# Mutations in a nanobody designed against a SmpA/OmlA family protein

The target was a SmpA/OmlA family protein from Pseudomonadota.

Target sequence: MRIEPFFAAVLLSACGAAENLQQATTMDMIERQVRMPKEALALTRYSRFYTAAKSGEVIGTYVASAHNDLPVGQRRWVKDIYHLPAIDDGGCFIVNVIFDPKTNRVTQAFCNGVA

Starting nanobody, numbered sequentially along the chain: QVQLVESGGGSVQAGGSLRLSCAASGNLSSVRSMGWFRQAPGKEREGVAALRIRSGSTYYADSVKGRFTVSLDNAKNTVYLQMNSLKPEDTALYYCAASFFTNKEVLLQKPFIFYWGQGTQVTVSA

Structure prediction before any mutation:
Amino acid sequence: MRIEPFFAAVLLSACGAAENLQQATTMDMIERQVRMPKEALALTRYSRFYTAAKSGEVIGTYVASAHNDLPVGQRRWVKDIYHLPAIDDGGCFIVNVIFDPKTNRVTQAFCNGVA
Amino acid sequence: QVQLVESGGGSVQAGGSLRLSCAASGNLSSVRSMGWFRQAPGKEREGVAALRIRSGSTYYADSVKGRFTVSLDNAKNTVYLQMNSLKPEDTALYYCAASFFTNKEVLLQKPFIFYWGQGTQVTVSA
């Protein structure tokens, strides 16, 4: 007898928690070295979104609230830059991070502008 | 996927004017700023002008302030660069650029650009 489709669906749901090891390693490297801007909250006060840009850099966008069903203090690797939070302003309620995987360095961390 | 197509380059005498156009197409939901970079032979690509799409705020390199104007036609998803009082040192390949970022500190900096056009040549003769 085959495993029921329900078990396969459960396995797929569990694989949702098994993010790509490279993605997890990259996010860990970023979060260990990032220096939050002076006016920003501590890292853990942000819901934190990451993706790889087409050019190869990893982009982080941190929101000082729950966002897209991601609670404060949690992180998520999203499919592409179109799935990063698209917030134009908000100052340090939004923090942007750029990581260069060729050097394994965070090269930028900065707040959004204000209106 | 975002596509940027430049047009309007050419040759002109010093003191003349040119208007560059950049038509943007594809999924523009992540594009929040657009602008222009240029690269002269043997030099690094440098930011020239940029604008924030939502607010319309504009930013310029010091070397072009007062001579160049960047603008946007939202209906056509087209950004323009009006170049007046052209100088031989403005000779370069001009690239349209698009970014996710809106902070003025980064709009004219190459590492923060996600999409590039192919470039259009501007040649200013003495």
């Amino acid at each position: 007898m085959r495993i029921e489709p329900f078990f396969a669906a459960v396995l797929l749901s569990a694989c949702g928690a098994a993010e790509n090891l490279q993605q997890a390693t990259t996010m860990d490297m970023i979060e260990r070295q990032v220096r939050m801007p002076k006016e920003a909250l501590a890292l853990t006060r942000y819901s934190r979104f990451y993706t790889a840009a087409k050019s190869g850099e990893v982009i982080g966008t941190y929101v000082a609230s729950a966002h897209n069903d991601l609670p404060v203090g949690q992180r998520r690797w999203v499919k592409d830059i179109y799935h990063l939070p698209a917030i134009d302003d908000g100052g340090c309620f939004i923090v942007n991070v750029i990581f260069d995987p060729k050097t394994n360095r965070v090269t930028q961390a900065f707040c959004n502008g204000v209106a | 996927q975002v596509q940027l197509v430049e047009s309007g380059g050419g040759s002109v005498q010093a003191g003349g004017s040119l208007r560059l156009s950049c038509a943007a197409s594809g999924n523009l939901s992540s594009v929040r700023s657009m602008g222009w970079f240029r690269q002269a032979p043997g030099k690094e690509r440098e930011g020239v002008a940029a604008l924030r799409i939502r607010s319309g705020s504009t930013y310029y390199a010091d070397s072009v302030k007062g001579r160049f104007t960047v603008s946007l036609d939202n209906a056509k998803n087209t950004v323009y660069l009006q170049m007046n009082s052209l100088k031989p040192e403005d000779t370069a390949l001009y690239y349209c650029a698009a970014s996710f970022f809106t902070n003025k500190e980064v709009l004219l900096q190459k590492p923060f650009i996600f999409y590039w056009g192919q470039g259009t040549q501007v040649t200013v003769s003495a």

All structures and outcomes here were predicted rather than measured, and real binding may differ.

## F101L

The CDR3 mutation F101L was predicted to diminish binding relative to the starting design, which remained the incumbent. F101 had rested against I59, N96, I98 and F110 on the target's strands, whereas the mutant could not be placed with confidence. Leucine is also hydrophobic, so this largely nonpolar patch probably needed the breadth of an aromatic ring.

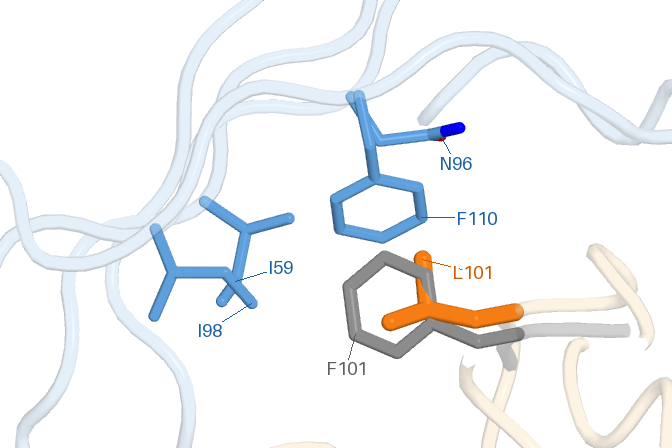
F101L beside target I59, N96, I98 and F110, with the old side chain gray, the new one orange and target residues blue. These views use one predicted model apiece and draw its polar contacts as dashes; the discussion ignores those that don't recur across predictions.

## N103S

N103S, in CDR3, was predicted to be neutral and was not kept. The asparagine had touched target F110 and hydrogen-bonded to the backbone of C111. Serine lost that bond but lay against target F110 and N112, perhaps in compensation. The hydrogen bond from binder Y115 to target Y82 also disappeared.

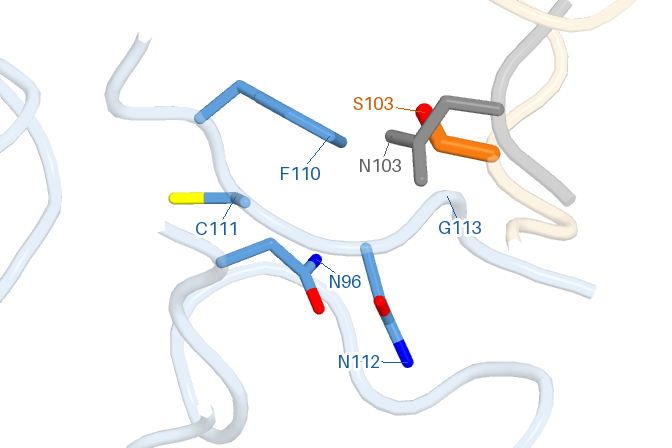
N103S with target F110, C111 and N112.

## R52V

The modelled interaction was essentially unchanged by R52V in CDR2, and the incumbent stayed. Arginine had formed a salt bridge with target D89, while valine made no lasting contact. That charge pair apparently contributed little, as is common where water competes for the charges.

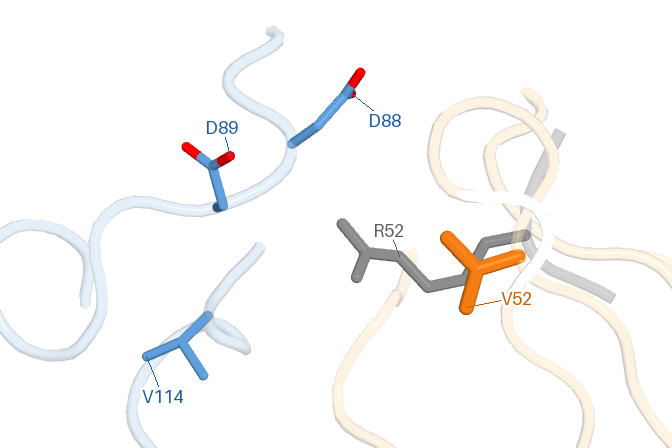
R52V with target D88, D89 and V114.

## V106T

V106T, in CDR3, left predicted binding about the same and was set aside. Threonine has nearly the shape of valine and met target F110 as valine had. Elsewhere, binder Q1 gained a hydrogen bond to target K54, and binder R54 stopped packing against target D88.

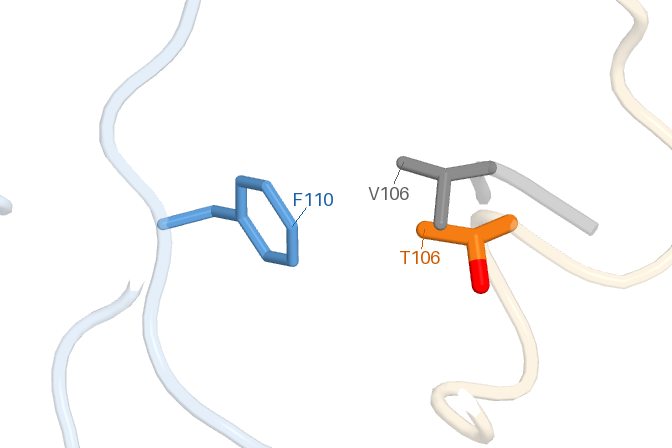
V106T beside target F110.

## Q109K

The CDR3 mutation Q109K was predicted to boost binding, and this mutant became the incumbent. It added a positive charge, but neither glutamine nor lysine held a consistent contact with the target, so the contacts did not explain the gain.

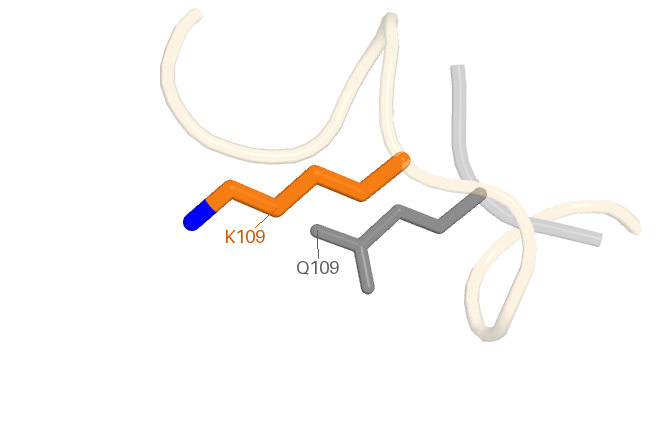
Q109K, with no target residue near enough to be drawn.

## S30M and R52N

With S30M in CDR1 and R52N in CDR2, the modelled interaction got weaker, and both were dropped. In the incumbent, binder S30 had leaned on target I81 and binder R52 had only grazed target D88. The mutant had no reliable placement. The earlier tolerance of valine at 52 cast some suspicion on the methionine, but neither mutation was tested alone.

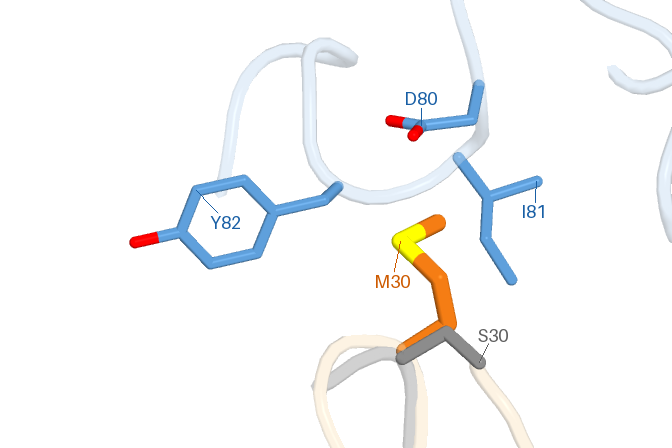
S30M near target D80, I81 and Y82, with the mutant laid onto the earlier design's pose.

## V106T and P111S

Pairing V106T with P111S in CDR3 was predicted to be deleterious, leaving the incumbent in place. Binder V106 had contacted target F110, binder P111 had lacked a steady partner, and the mutant's position on the target was uncertain. Since V106T had been neutral before Q109K, serine at 111 or the combination was the likelier cause, though no contact showed why.

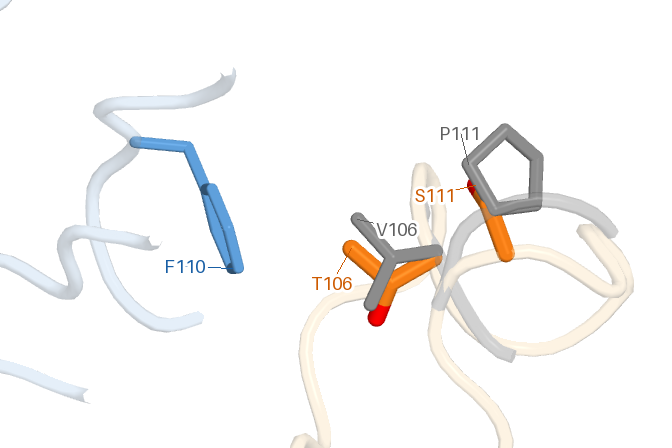
V106T and P111S with target F110.

## T102R

On its own, T102R in CDR3 was predicted to diminish binding sharply, and the mutant was discarded. Threonine had sat against D88 in a target loop; with arginine, no dependable arrangement of the complex emerged. A positive side chain beside an aspartate was evidently not enough, possibly because the longer residue fitted poorly in the incumbent's pose.

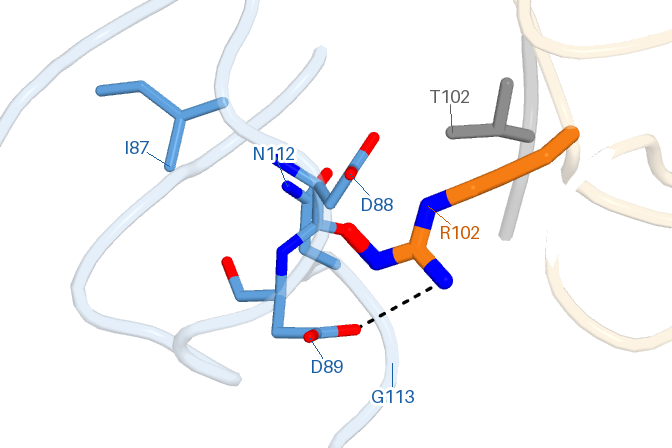
T102R with target I87, D88 and D89.

## S30R, T102R and F112T

The modelled interaction got stronger when S30R, T102R and F112T came together, and all three passed into the new incumbent. The pose shifted. Where binder S30 had touched only target I81, R30 hydrogen-bonded to the backbone of I81, L84 and P85 and lay against Y82 and A86. Arginine's long reach and multiple donors suit exposed backbone carbonyls where a helix gives way to a loop.

Binder R102 kept the contact with target D88 and added a hydrogen bond to its backbone. The smaller T112 merely brushed target I98, Q108 and F110, which F112 had covered. Binder N27 gained a backbone hydrogen bond with target Y82, R32 moved its packing from target A86 to D88, F100 moved from target L84 to Y82, and F101 lost target I59.

No single mutation could be credited from this mutant. The contrast with T102R alone suggested that its effect depended on the accompanying mutations or was outweighed by them.

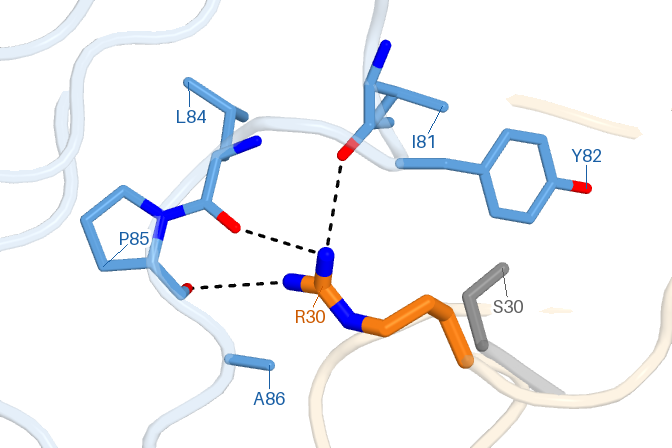
S30R with target I81, Y82, L84, P85 and A86, the old binder laid onto the new pose.

## P111E

P111E, in CDR3, was predicted to be beneficial and was carried forward. In the shifted pose, proline had come to rest against target T107, and glutamate kept the same partner. A flexible, charged side chain may have suited this polar part of the strand, but the contacts gave no clear reason.

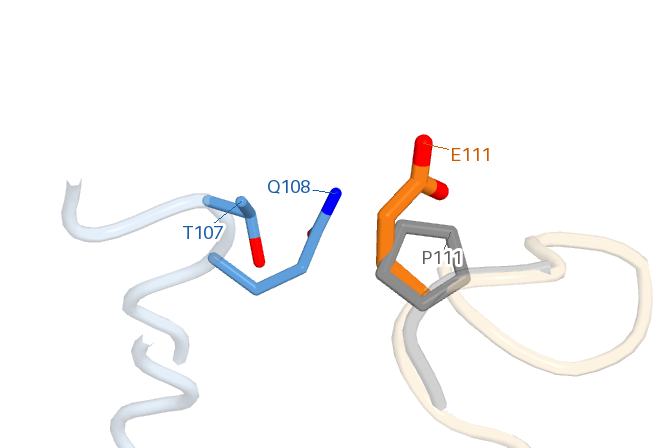
P111E beside target T107 and Q108.

## N103S and K109Y

Together, the CDR3 mutations N103S and K109Y made the modelled interaction much weaker, and neither was retained. Serine still touched target F110 but gave up asparagine's contact with N112 and its hydrogen bond to the C111 backbone. Tyrosine, like lysine, only skimmed target Q108.

Binder R30 also lost its bond to the target P85 backbone, while binder E111 and T112 lost target T107 and F110, respectively. Added packing of binder R102 against target D88 and a hydrogen bond from binder Y115 to target Y82 did not compensate. N103S had been neutral in the starting design, so the cost could have come from K109Y, a greater reliance on N103 in this pose, or both.

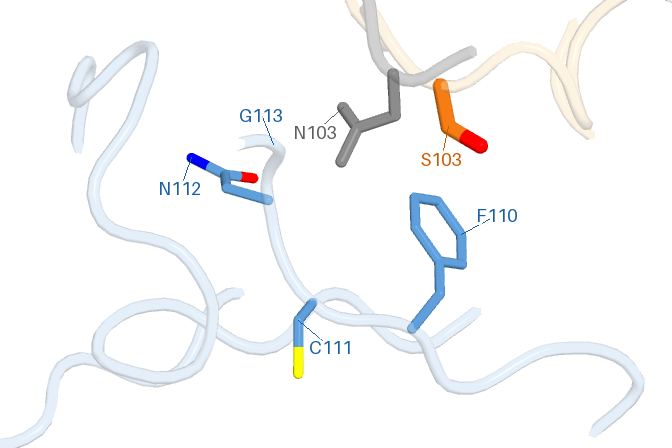
N103S with target F110, C111, N112 and G113.

## S33A and F100I

The mutant carrying S33A in CDR1 and F100I in CDR3 had a stronger modelled interaction and replaced the incumbent. Binder position 33 had no regular target contact before or after. F100 had touched target I81 and Y82, whereas isoleucine kept only I81. Binder T112 traded target F110 for I98, and binder F114 lost target I81. A more compact hydrophobic residue may have let CDR3 settle differently, but the two mutations' contributions could not be separated.

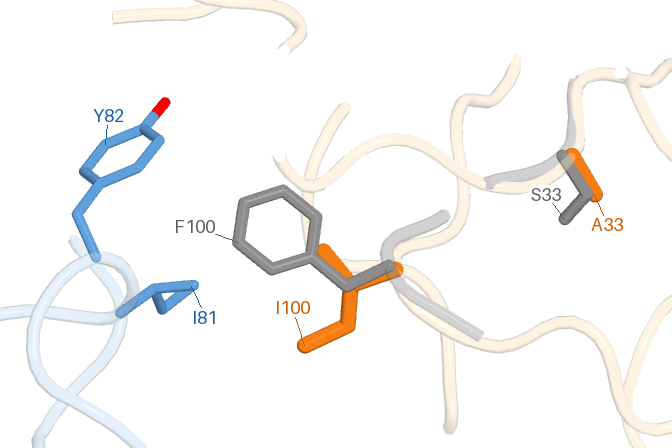
F100I and S33A with target I81 and Y82.

## R30S

The reversion R30S was predicted to be strongly deleterious, so arginine stayed. Serine retained only target Y82, losing the backbone hydrogen bonds to I81, L84 and P85 and the packing against I81 and A86. Binder R32, E111 and T112 lost their packing with target D88, T107 and Q108, respectively, although binder R54 gained a salt bridge to D88. This mutant isolated R30 and suggested that its hold on the target backbone steadied the wider interface.

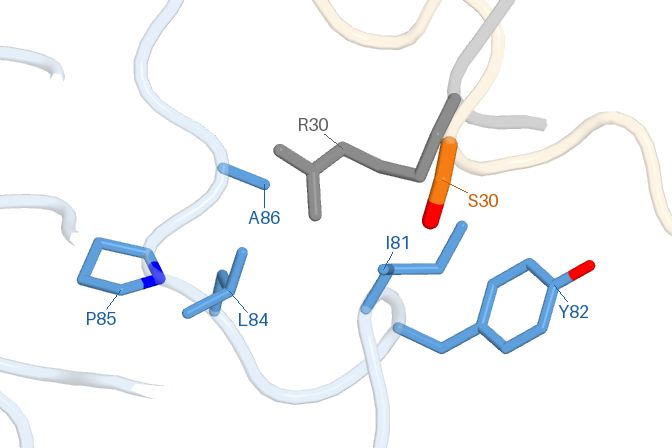
R30S with target I81, Y82, L84, P85 and A86.

## F101D

F101D was predicted to diminish binding severely and was rejected. The phenyl ring had lain against target N96, I98 and F110, and the mutant could not be positioned reliably. Aspartate probably removed hydrophobic contact while bringing a charge that was costly to bury. Along with F101L, this pointed to a need for both size and nonpolar character.

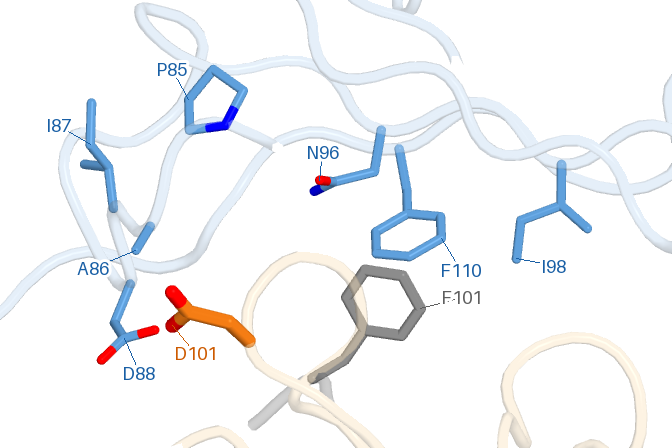
F101D near target N96, I98 and F110, with the mutant laid onto the earlier design's pose.

## N27V and R30Y

The modelled interaction got far weaker with N27V and R30Y in CDR1, and the incumbent stood. Valine still touched target Y82 but lacked the backbone hydrogen bond seen with N27. Tyrosine packed against target Y82 and bonded to its backbone, without replacing arginine's bonds to I81, L84 and P85. Binder N103, T112 and F114 lost target N112, Q108 and E57, respectively. Given R30S, losing arginine was a plausible cause, though N27V may have contributed.

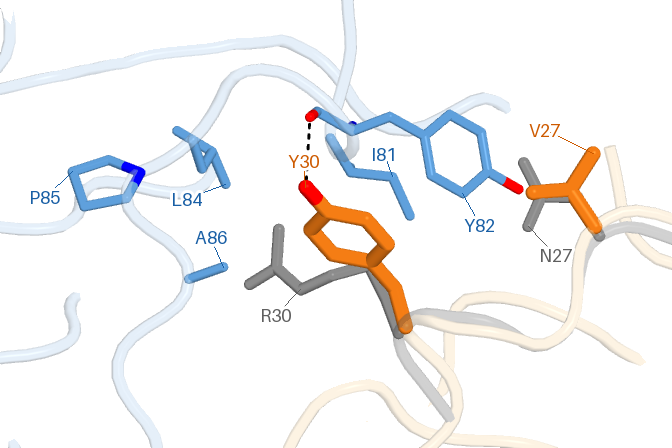
R30Y and N27V with target I81, Y82, L84, P85 and A86.

## The resulting design

The best design carried S30R, S33A, F100I, T102R, Q109K, P111E and F112T. Its modelled interaction was far stronger than the starting nanobody's, and its interface was predicted with confidence.

Final sequence: QVQLVESGGGSVQAGGSLRLSCAASGNLSRVRAMGWFRQAPGKEREGVAALRIRSGSTYYADSVKGRFTVSLDNAKNTVYLQMNSLKPEDTALYYCAASIFRNKEVLLKKETIFYWGQGTQVTVSA

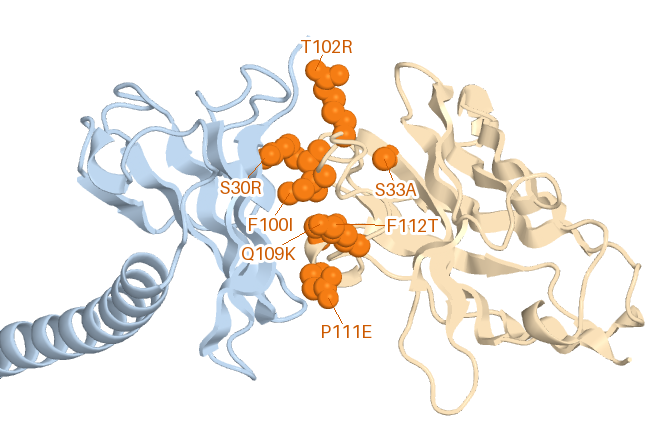
The final complex, with the target pale blue, the binder pale orange and side chains that differ from the start as orange spheres.

## What this target wants from a binder

The predictions favored two anchors on the binder: an arginine at 30, donating hydrogen bonds to the target backbone at I81, L84 and P85, and a phenylalanine at 101, covering target N96, I98 and F110.

Around them, the preferred design set N27 against target Y82, hydrophobic I100 against target I81, R32 and R102 against target D88, and N103 on the target C111 backbone. Binder V106, E111, T112 and F114 lined the target's strands. Glutamate at 111 and lysine at 109 each boosted predicted binding as single mutations, for unclear reasons, while A33, I100, R102 and T112 were supported only in combination.

The predictions argued against a smaller or charged residue at 101, against giving up R30, and against adding T102R by itself to the earlier pose. The pairs S30M with R52N, V106T with P111S, and N103S with K109Y were also disfavored. The salt bridge from binder R52 to target D89 appeared dispensable.